Designing a minibinder for a nuclear transport factor 2 family protein

The target, a nuclear transport factor 2 family protein from Psychroserpens: MTRTSIAKRYLKYLELGAMERIVDLFSETGTVSSPLYGNQPANTFYASLQNDTNSSKLELKGIFDDHQSNKLALHFNYHWVLKTEATVNFDVVDIISFNKELKIDHLQIIYDTVVSRQLINNT

The starting binder, 68 residues long: SLSDEEIKELIEILERAYRVLERLPRAVQRNGGGSSEGKKILNEIYDEMDKVLDLIDELAAIYAAQNQ

Predicted structure:
């Protein structure tokens, strides 16, 4: 298994809604940080995502593996349909940090904050 | 040993199989996928899908090694 193949597997699971399989890619202490929810244990984050999600459609745009570090950047579009039927489109970059056993220790979610910026500008 | 053309053909076949398999989890989820039996069936489907992806990754690695 390579870091690139793990990142591709992560996207396949995310699109399938296979959240328990995503959590298995993480170390036991693995965490996710996001712009709106901060830092959470991976099991907590993906359980919440599973509860809120009707469907996910993903388009991979690039994988950038930094062989001089434990980090990989994963760039994709995420079309998210919530259980409320609301839809959101994200242009996302995940910065994934691996441990020596090729488990994910940390996943930092970075996405366009246009909606948040609009809220600021409307005040 | 496998030729470059044979590797590409095998990968294409496996990719088609994956596209069929990826439709199954949603169907199981709609038909009682939350039960203990439904969760077991889902995990078995995910295991088979993982095997297909593992084979694709292995064939891609063989192709890369042959073309260095």
């Amino acid at each position: 298994m390579t870091r690139t193949s793990i990142a591709k597997r992560y996207l396949k699971y995310l699109e399938l809604g296979a959240m328990e399989r995503i959590v298995d890619l993480f170390s036991e202490t693995g965490t996710v940080s996001s712009p709106l929810y901060g830092n959470q244990p991976a099991n907590t984050f993906y359980a919440s995502l599973q509860n809120d999600t009707n469907s996910s459609k993903l388009e991979l745009k690039g994988i950038f593996d930094d062989h001089q570090s434990n980090k990989l950047a994963l760039h994709f579009n995420y079309h998210w349909v919530l259980k409320t039927e609301a839809t959101v489109n994200f242009d996302v970059v995940d910065i994934i940090s691996f441990n020596k056993e090729l488990k994910i220790d940390h996943l930092q979610i970075i996405y366009d904050t246009v909606v948040s910026r609009q809220l600021i500008n409307n005040t | 040993s496998l030729s470059d053309e044979e590797i590409k053909e095998l990968i294409e076949i496996l990719e088609r199989a994956y596209r069929v398999l990826e439709r199954l989890p949603r169907a199981v989820q709609r038909n009682g996928g939350g039960s203990s039996e439904g969760k077991k069936i889902l995990n078995e489907i995910y295991d088979e899908m993982d095997k297909v992806l593992d084979l694709i990754d292995e064939l891609a690695a063989i192709y890369a090694a042959q073309n260095q």

The site is mainly helical, including the target's Arg9, Lys12, Tyr13, Glu15, Leu16 and Arg21, with Gly17 and Ala18 in a loop. The binder's first helix brings Tyr18 against target Lys12. Its second supplies Asn43, Tyr46, Met49 and Leu53, along with four aspartates (47, 50, 54 and 57) that form salt bridges with the two target arginines.

All structures and binding effects described here are computed, not measured. Changes are always in the binder, and each variant is compared with its parent, the best design so far.

1. What happens with threonine in place of Arg26, tryptophan in place of Gln29 and glutamate in place of Leu53? Prediction: The variant is expected to be a much weaker binder. No reliable complex emerges, so its contacts are unknown. Leu53 lies against target Arg9 and Lys12 in the parent, and glutamate may suit their hydrocarbon stems poorly, but any of the changes could be responsible.

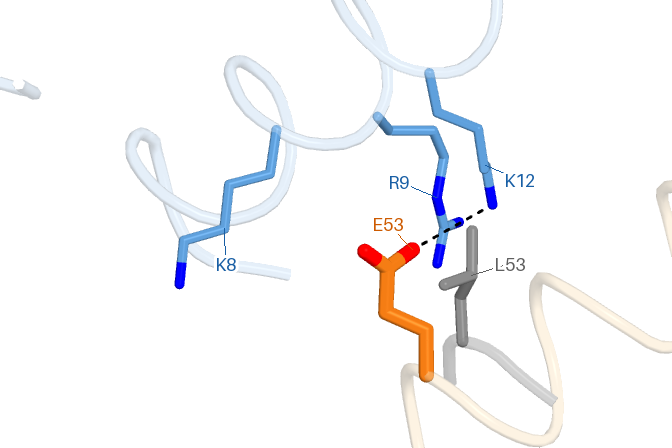
Glutamate in place of Leu53 near target Lys8, Arg9 and Lys12, with the old side chain gray, the new one orange and target residues blue. Here and below, any dashes link polar atoms that lie close in one sampled model; only those that persist from model to model count as bonds in the text.

2. What about tryptophan in place of Tyr18, glutamine in place of Asn43 and leucine in place of Asp54? Prediction: Together they are predicted to weaken binding greatly, again leaving the binder's placement uncertain. The original residues touch target Lys12, hydrogen-bond to Arg21 and pair with Arg9, respectively. Leucine cannot form that last salt bridge, though its share of the loss is unknown.

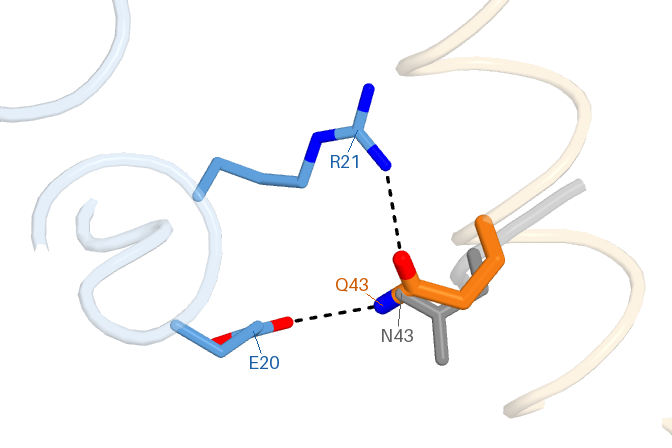
Glutamine in place of Asn43, with target Glu20 and Arg21.

3. How does the binder fare with histidine in place of Ser1, arginine in place of Glu12 and phenylalanine in place of Leu53? Prediction: This combination is predicted to impair binding. Positions 1 and 12 make no lasting target contact before or after. The new ring rests on target Lys8 and Lys12 rather than Arg9 and Lys12, and binder Asp57 loses its salt bridge to Arg9. Loosening the hold on that arginine may be the cost.

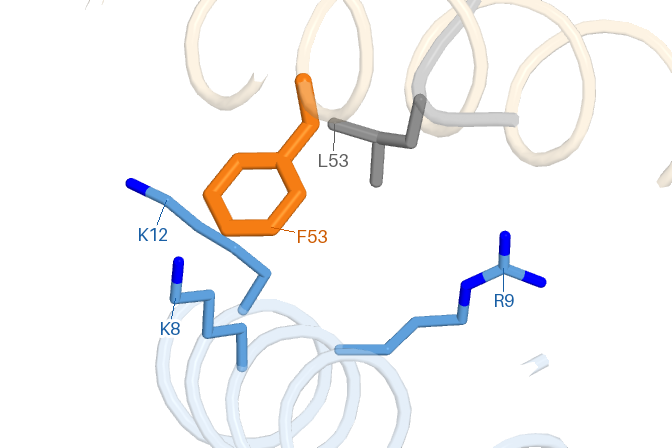
Phenylalanine in place of Leu53, with target Lys8, Arg9 and Lys12.

4. What does valine in place of Pro25, in the first helix, do? Prediction: It is predicted to strengthen binding, and this variant becomes the parent. Proline only grazes target Leu16, whereas valine sits against it. Binder Glu22 also reaches Leu16, and Arg26 gains hydrogen bonds to the target backbone at Glu15 and Leu16. Valine probably helps by covering a hydrophobic side chain, and perhaps by restoring the helical backbone hydrogen bond that proline cannot donate.

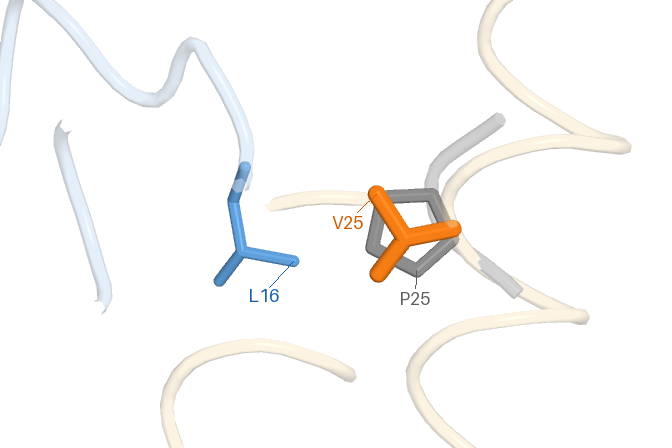
Valine in place of Pro25, with target Leu16.

5. What follows from glutamate in place of Ile41, leucine in place of Tyr46 and phenylalanine in place of Leu53? Prediction: A weaker binder is expected, so the parent stays. Position 41 remains off the interface. Leu46 keeps the tyrosine's contacts with target Ala18 and Arg21 but not Leu16. Phe53 adds target Lys8 to Arg9 and Lys12, and binder Asp57 gains a salt bridge to Lys8. These mixed shifts offer no clear explanation.

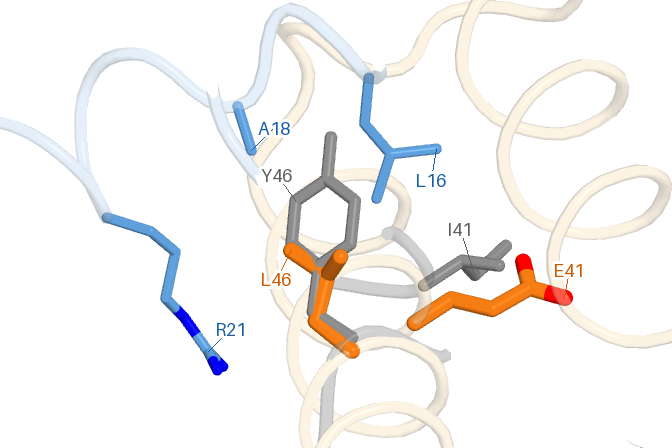
Leucine in place of Tyr46 and glutamate in place of Ile41, with target Leu16, Ala18 and Arg21.

6. What is the effect of asparagine in place of Asp47, in the second helix? Prediction: The change is predicted to weaken binding and is dropped. The salt bridge to target Arg21 becomes a hydrogen bond. Since the two side chains are nearly the same shape, the negative charge is probably what matters.

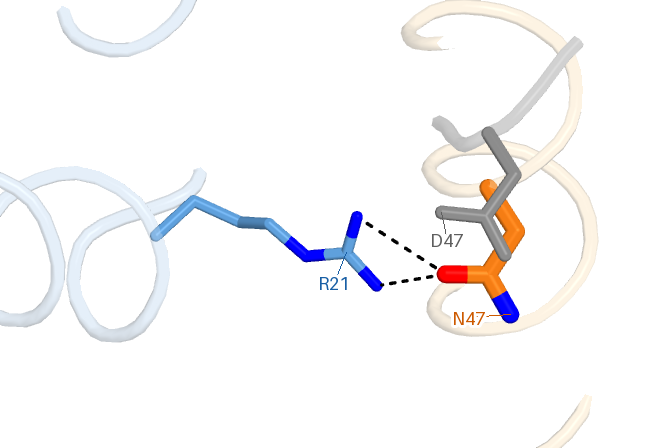
Asparagine in place of Asp47, with target Arg21.

7. What happens with phenylalanine in place of Arg26, leucine in place of Tyr46 and glycine in place of Leu55? Prediction: The set is predicted to improve binding, and all three carry forward. Phe26 lies against target Leu16, giving up the arginine's hydrogen bonds to the backbone. Leu46 leaves Leu16, stays on target Ala18 and Arg21, and gains a backbone hydrogen bond with Arg21. Position 55 has no lasting target contact either way. A nonpolar ring may suit Leu16, but no change is isolated, and Leu46 also appears in the unfavorable variant 5.

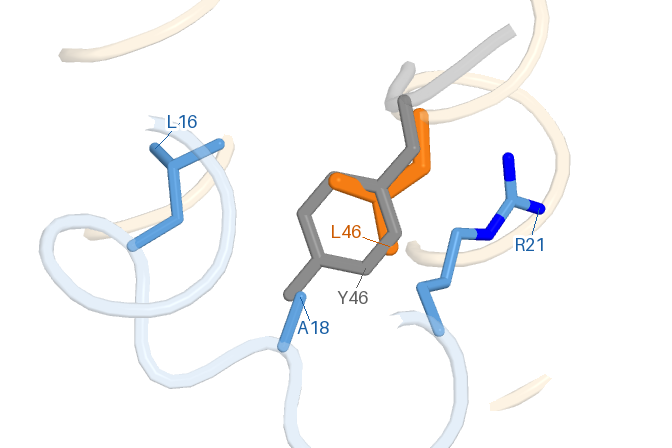
Leucine in place of Tyr46, with target Leu16, Ala18 and Arg21.

8. What about alanine in place of Glu22, isoleucine in place of Met49 and phenylalanine in place of Leu53? Prediction: This variant is expected to be a stronger binder and becomes the parent. Alanine removes a negative charge close to target Glu15, which binder Phe26 now touches. Phe53 keeps target Arg9 and Lys12 and adds Tyr13, a contact it lacks in variants 3 and 5. On the other hand, Ala22 and Ile49 only brush target Leu16, and binder Asp50 loses its Arg9 salt bridge and its packing against Tyr13. Less repulsion and a better-seated ring plausibly outweigh those losses.

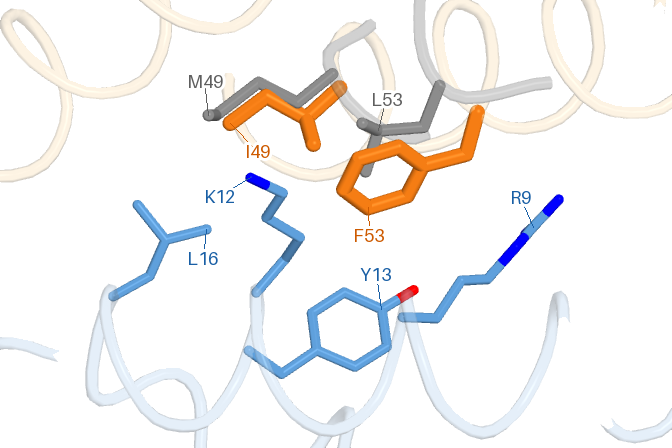
Phenylalanine in place of Leu53 and isoleucine in place of Met49, with target Arg9, Lys12, Tyr13 and Leu16.

9. How does alanine in place of Phe53 fare? Prediction: It is predicted to impair binding, and phenylalanine stays. Alanine reaches only target Lys12, losing Arg9 and Tyr13. The binder's Asp57 also parts from target Arg9, and its Phe26 from Glu15. New contacts elsewhere, including a salt bridge from binder Lys39 to target Glu20, apparently cannot make up for the missing ring.

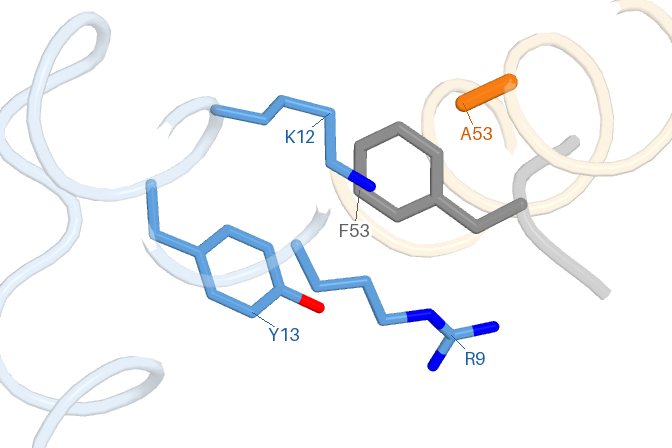
Alanine in place of Phe53, with target Arg9, Lys12 and Tyr13.

10. What does tryptophan in place of Asp54 do? Prediction: Expect a far weaker binder. The ring lies against target Arg9, where aspartate forms a salt bridge. Aromatic rings can interact well with arginine, but here a small, charged partner seems much more suitable. Asp54 is kept.

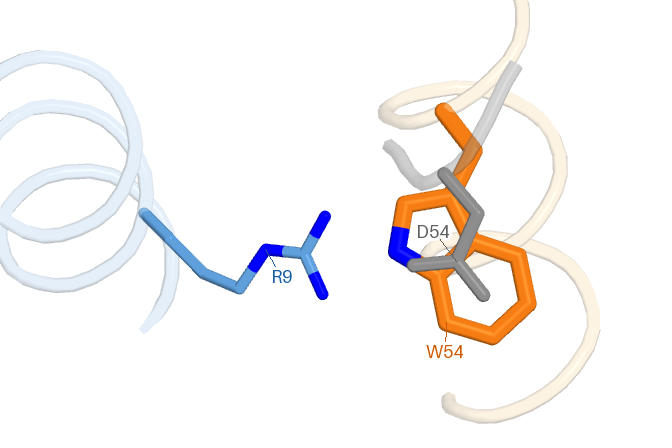
Tryptophan in place of Asp54, with target Arg9.

11. What follows from glutamate in place of Asp47, tyrosine in place of Asp50 and proline in place of Asp54? Prediction: These changes are predicted to impair binding severely. No dependable complex is obtained. In the parent, these aspartates engage target Arg21, Tyr13 and Arg9. Two of their charges disappear and proline may disrupt the second helix, but the effects cannot be separated.

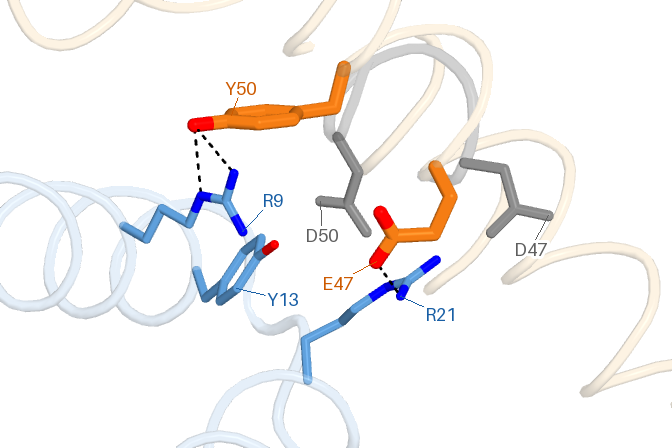
Tyrosine in place of Asp50 and glutamate in place of Asp47, with target Arg9, Tyr13 and Arg21.

12. What happens with tyrosine in place of Phe26, methionine in place of Asp50 and asparagine in place of Asp57? Prediction: The variant is expected to be a much weaker binder. Tyr26 adds hydrogen bonds to the target backbone at Glu15 and Gly17. Met50 rests on target Arg9, Lys12 and Tyr13 but gives up the aspartate's polar bonds, and Asn57 lets go of Arg9. Binder Val25 also leaves target Leu16, and Phe53 leaves Tyr13. Losing a salt bridge to each arginine, along with this packing, may outweigh the new contacts.

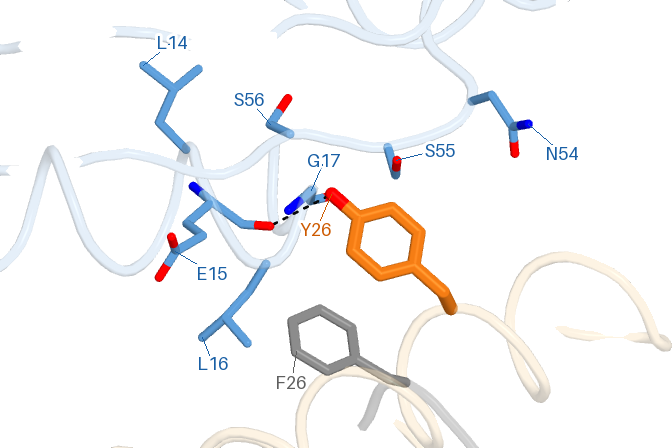
Tyrosine in place of Phe26, with target residues including Glu15, Leu16, Gly17 and Ser55.

13. What about isoleucine in place of Phe26, glutamate in place of Asn43 and alanine in place of Asp50? Prediction: Binding is predicted to stay about the same, and the parent is retained. Ile26 only skims target Leu16, and Ala50 loses the bonds to target Tyr13 and Arg21. Glu43 supplies a new salt bridge to Arg21, although it sits near the like-charged target Glu20. That bridge, with new hydrogen bonds from the binder to target Arg9 and Ser5, may offset the losses.

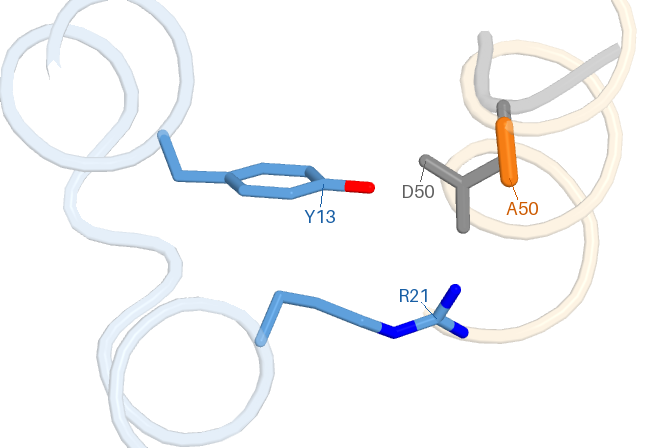
Alanine in place of Asp50, with target Tyr13 and Arg21.

14. What is the effect of tyrosine in place of Phe53? Prediction: It is predicted to weaken binding sharply and is not kept. The ring still touches target Lys12 and now hydrogen-bonds to it, but leaves Arg9 and Tyr13. Binder Asp50 regains its salt bridge to Arg9. The added hydroxyl presumably prevents the ring from settling where phenylalanine does.

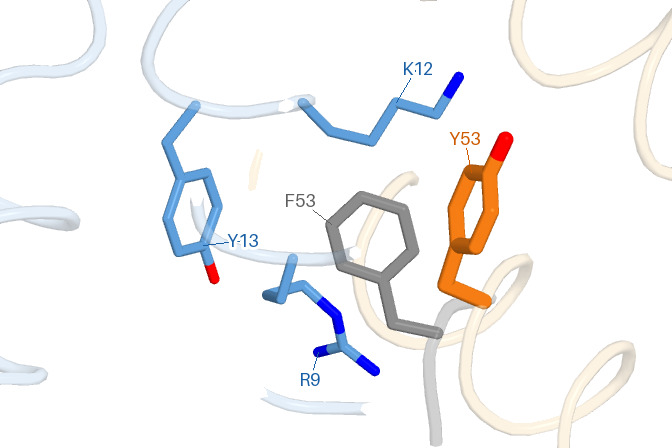
Tyrosine in place of Phe53, with target Arg9, Lys12 and Tyr13.

15. How does the binder fare with glycine in place of Leu46, glutamate in place of Asp50 and tryptophan in place of Phe53? Prediction: A far weaker binder is expected. Glu50 and Trp53 keep their predecessors' target partners, while Gly46 loses target Ala18 and scarcely reaches Arg21. Glycine may leave a gap and loosen the helix, though the two larger side chains could also fit less well.

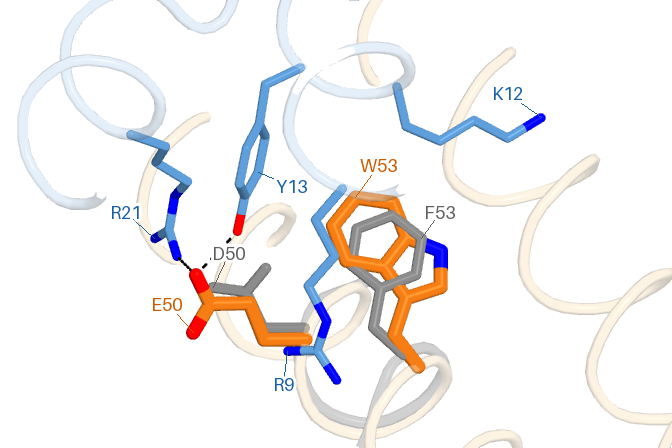
Tryptophan in place of Phe53 and glutamate in place of Asp50, with target Arg9, Lys12, Tyr13 and Arg21.

16. What follows from tyrosine in place of Leu46, leucine in place of Ile49 and tyrosine in place of Phe53? Prediction: The trio is predicted to impair binding greatly. Tyr46 keeps target Ala18 and Arg21, and Leu49 meets Leu16 more closely. Tyr53 trades target Arg9 and Tyr13 for Lys8, while binder Tyr18, Val25 and Phe26 lose contact with target Lys12, Leu16 and Glu15, respectively. Given variant 14, Tyr53 alone could account for the result.

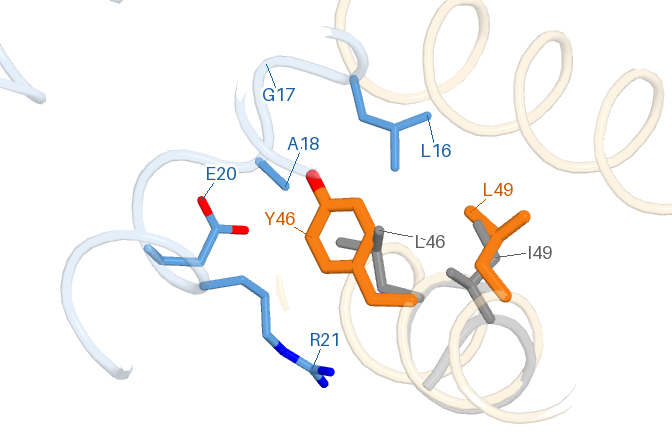
Tyrosine in place of Leu46 and leucine in place of Ile49, with target residues including Leu16, Ala18 and Arg21.

The best design overall is variant 8, which carries Ala22, Val25, Phe26, Leu46, Ile49, Phe53 and Gly55. Its interface is modelled with confidence, and it is expected to be a much stronger binder than the starting design.

Its sequence: SLSDEEIKELIEILERAYRVLARLVFAVQRNGGGSSEGKKILNEILDEIDKVFDGIDELAAIYAAQNQ

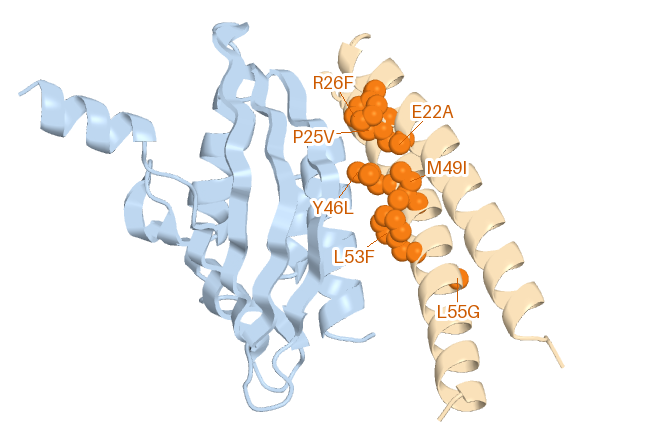
The final complex, with the target pale blue, the binder pale orange and side chains that differ from the start shown as orange spheres.

For this target, the predictions favor nonpolar packing combined with acidic partners for its two arginines. On the binder's first helix, Tyr18, Val25 and Phe26 cover target Leu16, with valine at 25 supported by a single change. A neutral residue at 22 avoids a like charge beside target Glu15, though that benefit is inferred from a combined change.

On the second helix, the predictions favor phenylalanine at 53, seated against target Arg9, Lys12 and Tyr13, and a hydrophobic side chain such as leucine at 46 against target Ala18 and Arg21. They favor aspartate at 47 for Arg21 and at 54 for Arg9, supported by Asn43 and Asp57. Asp50 appears more negotiable, since one variant with glutamate at 43 does without it. The clearest things to avoid are alanine or tyrosine at 53, and trading the charge at 47 or 54 for a neutral hydrogen bond or a bulky ring.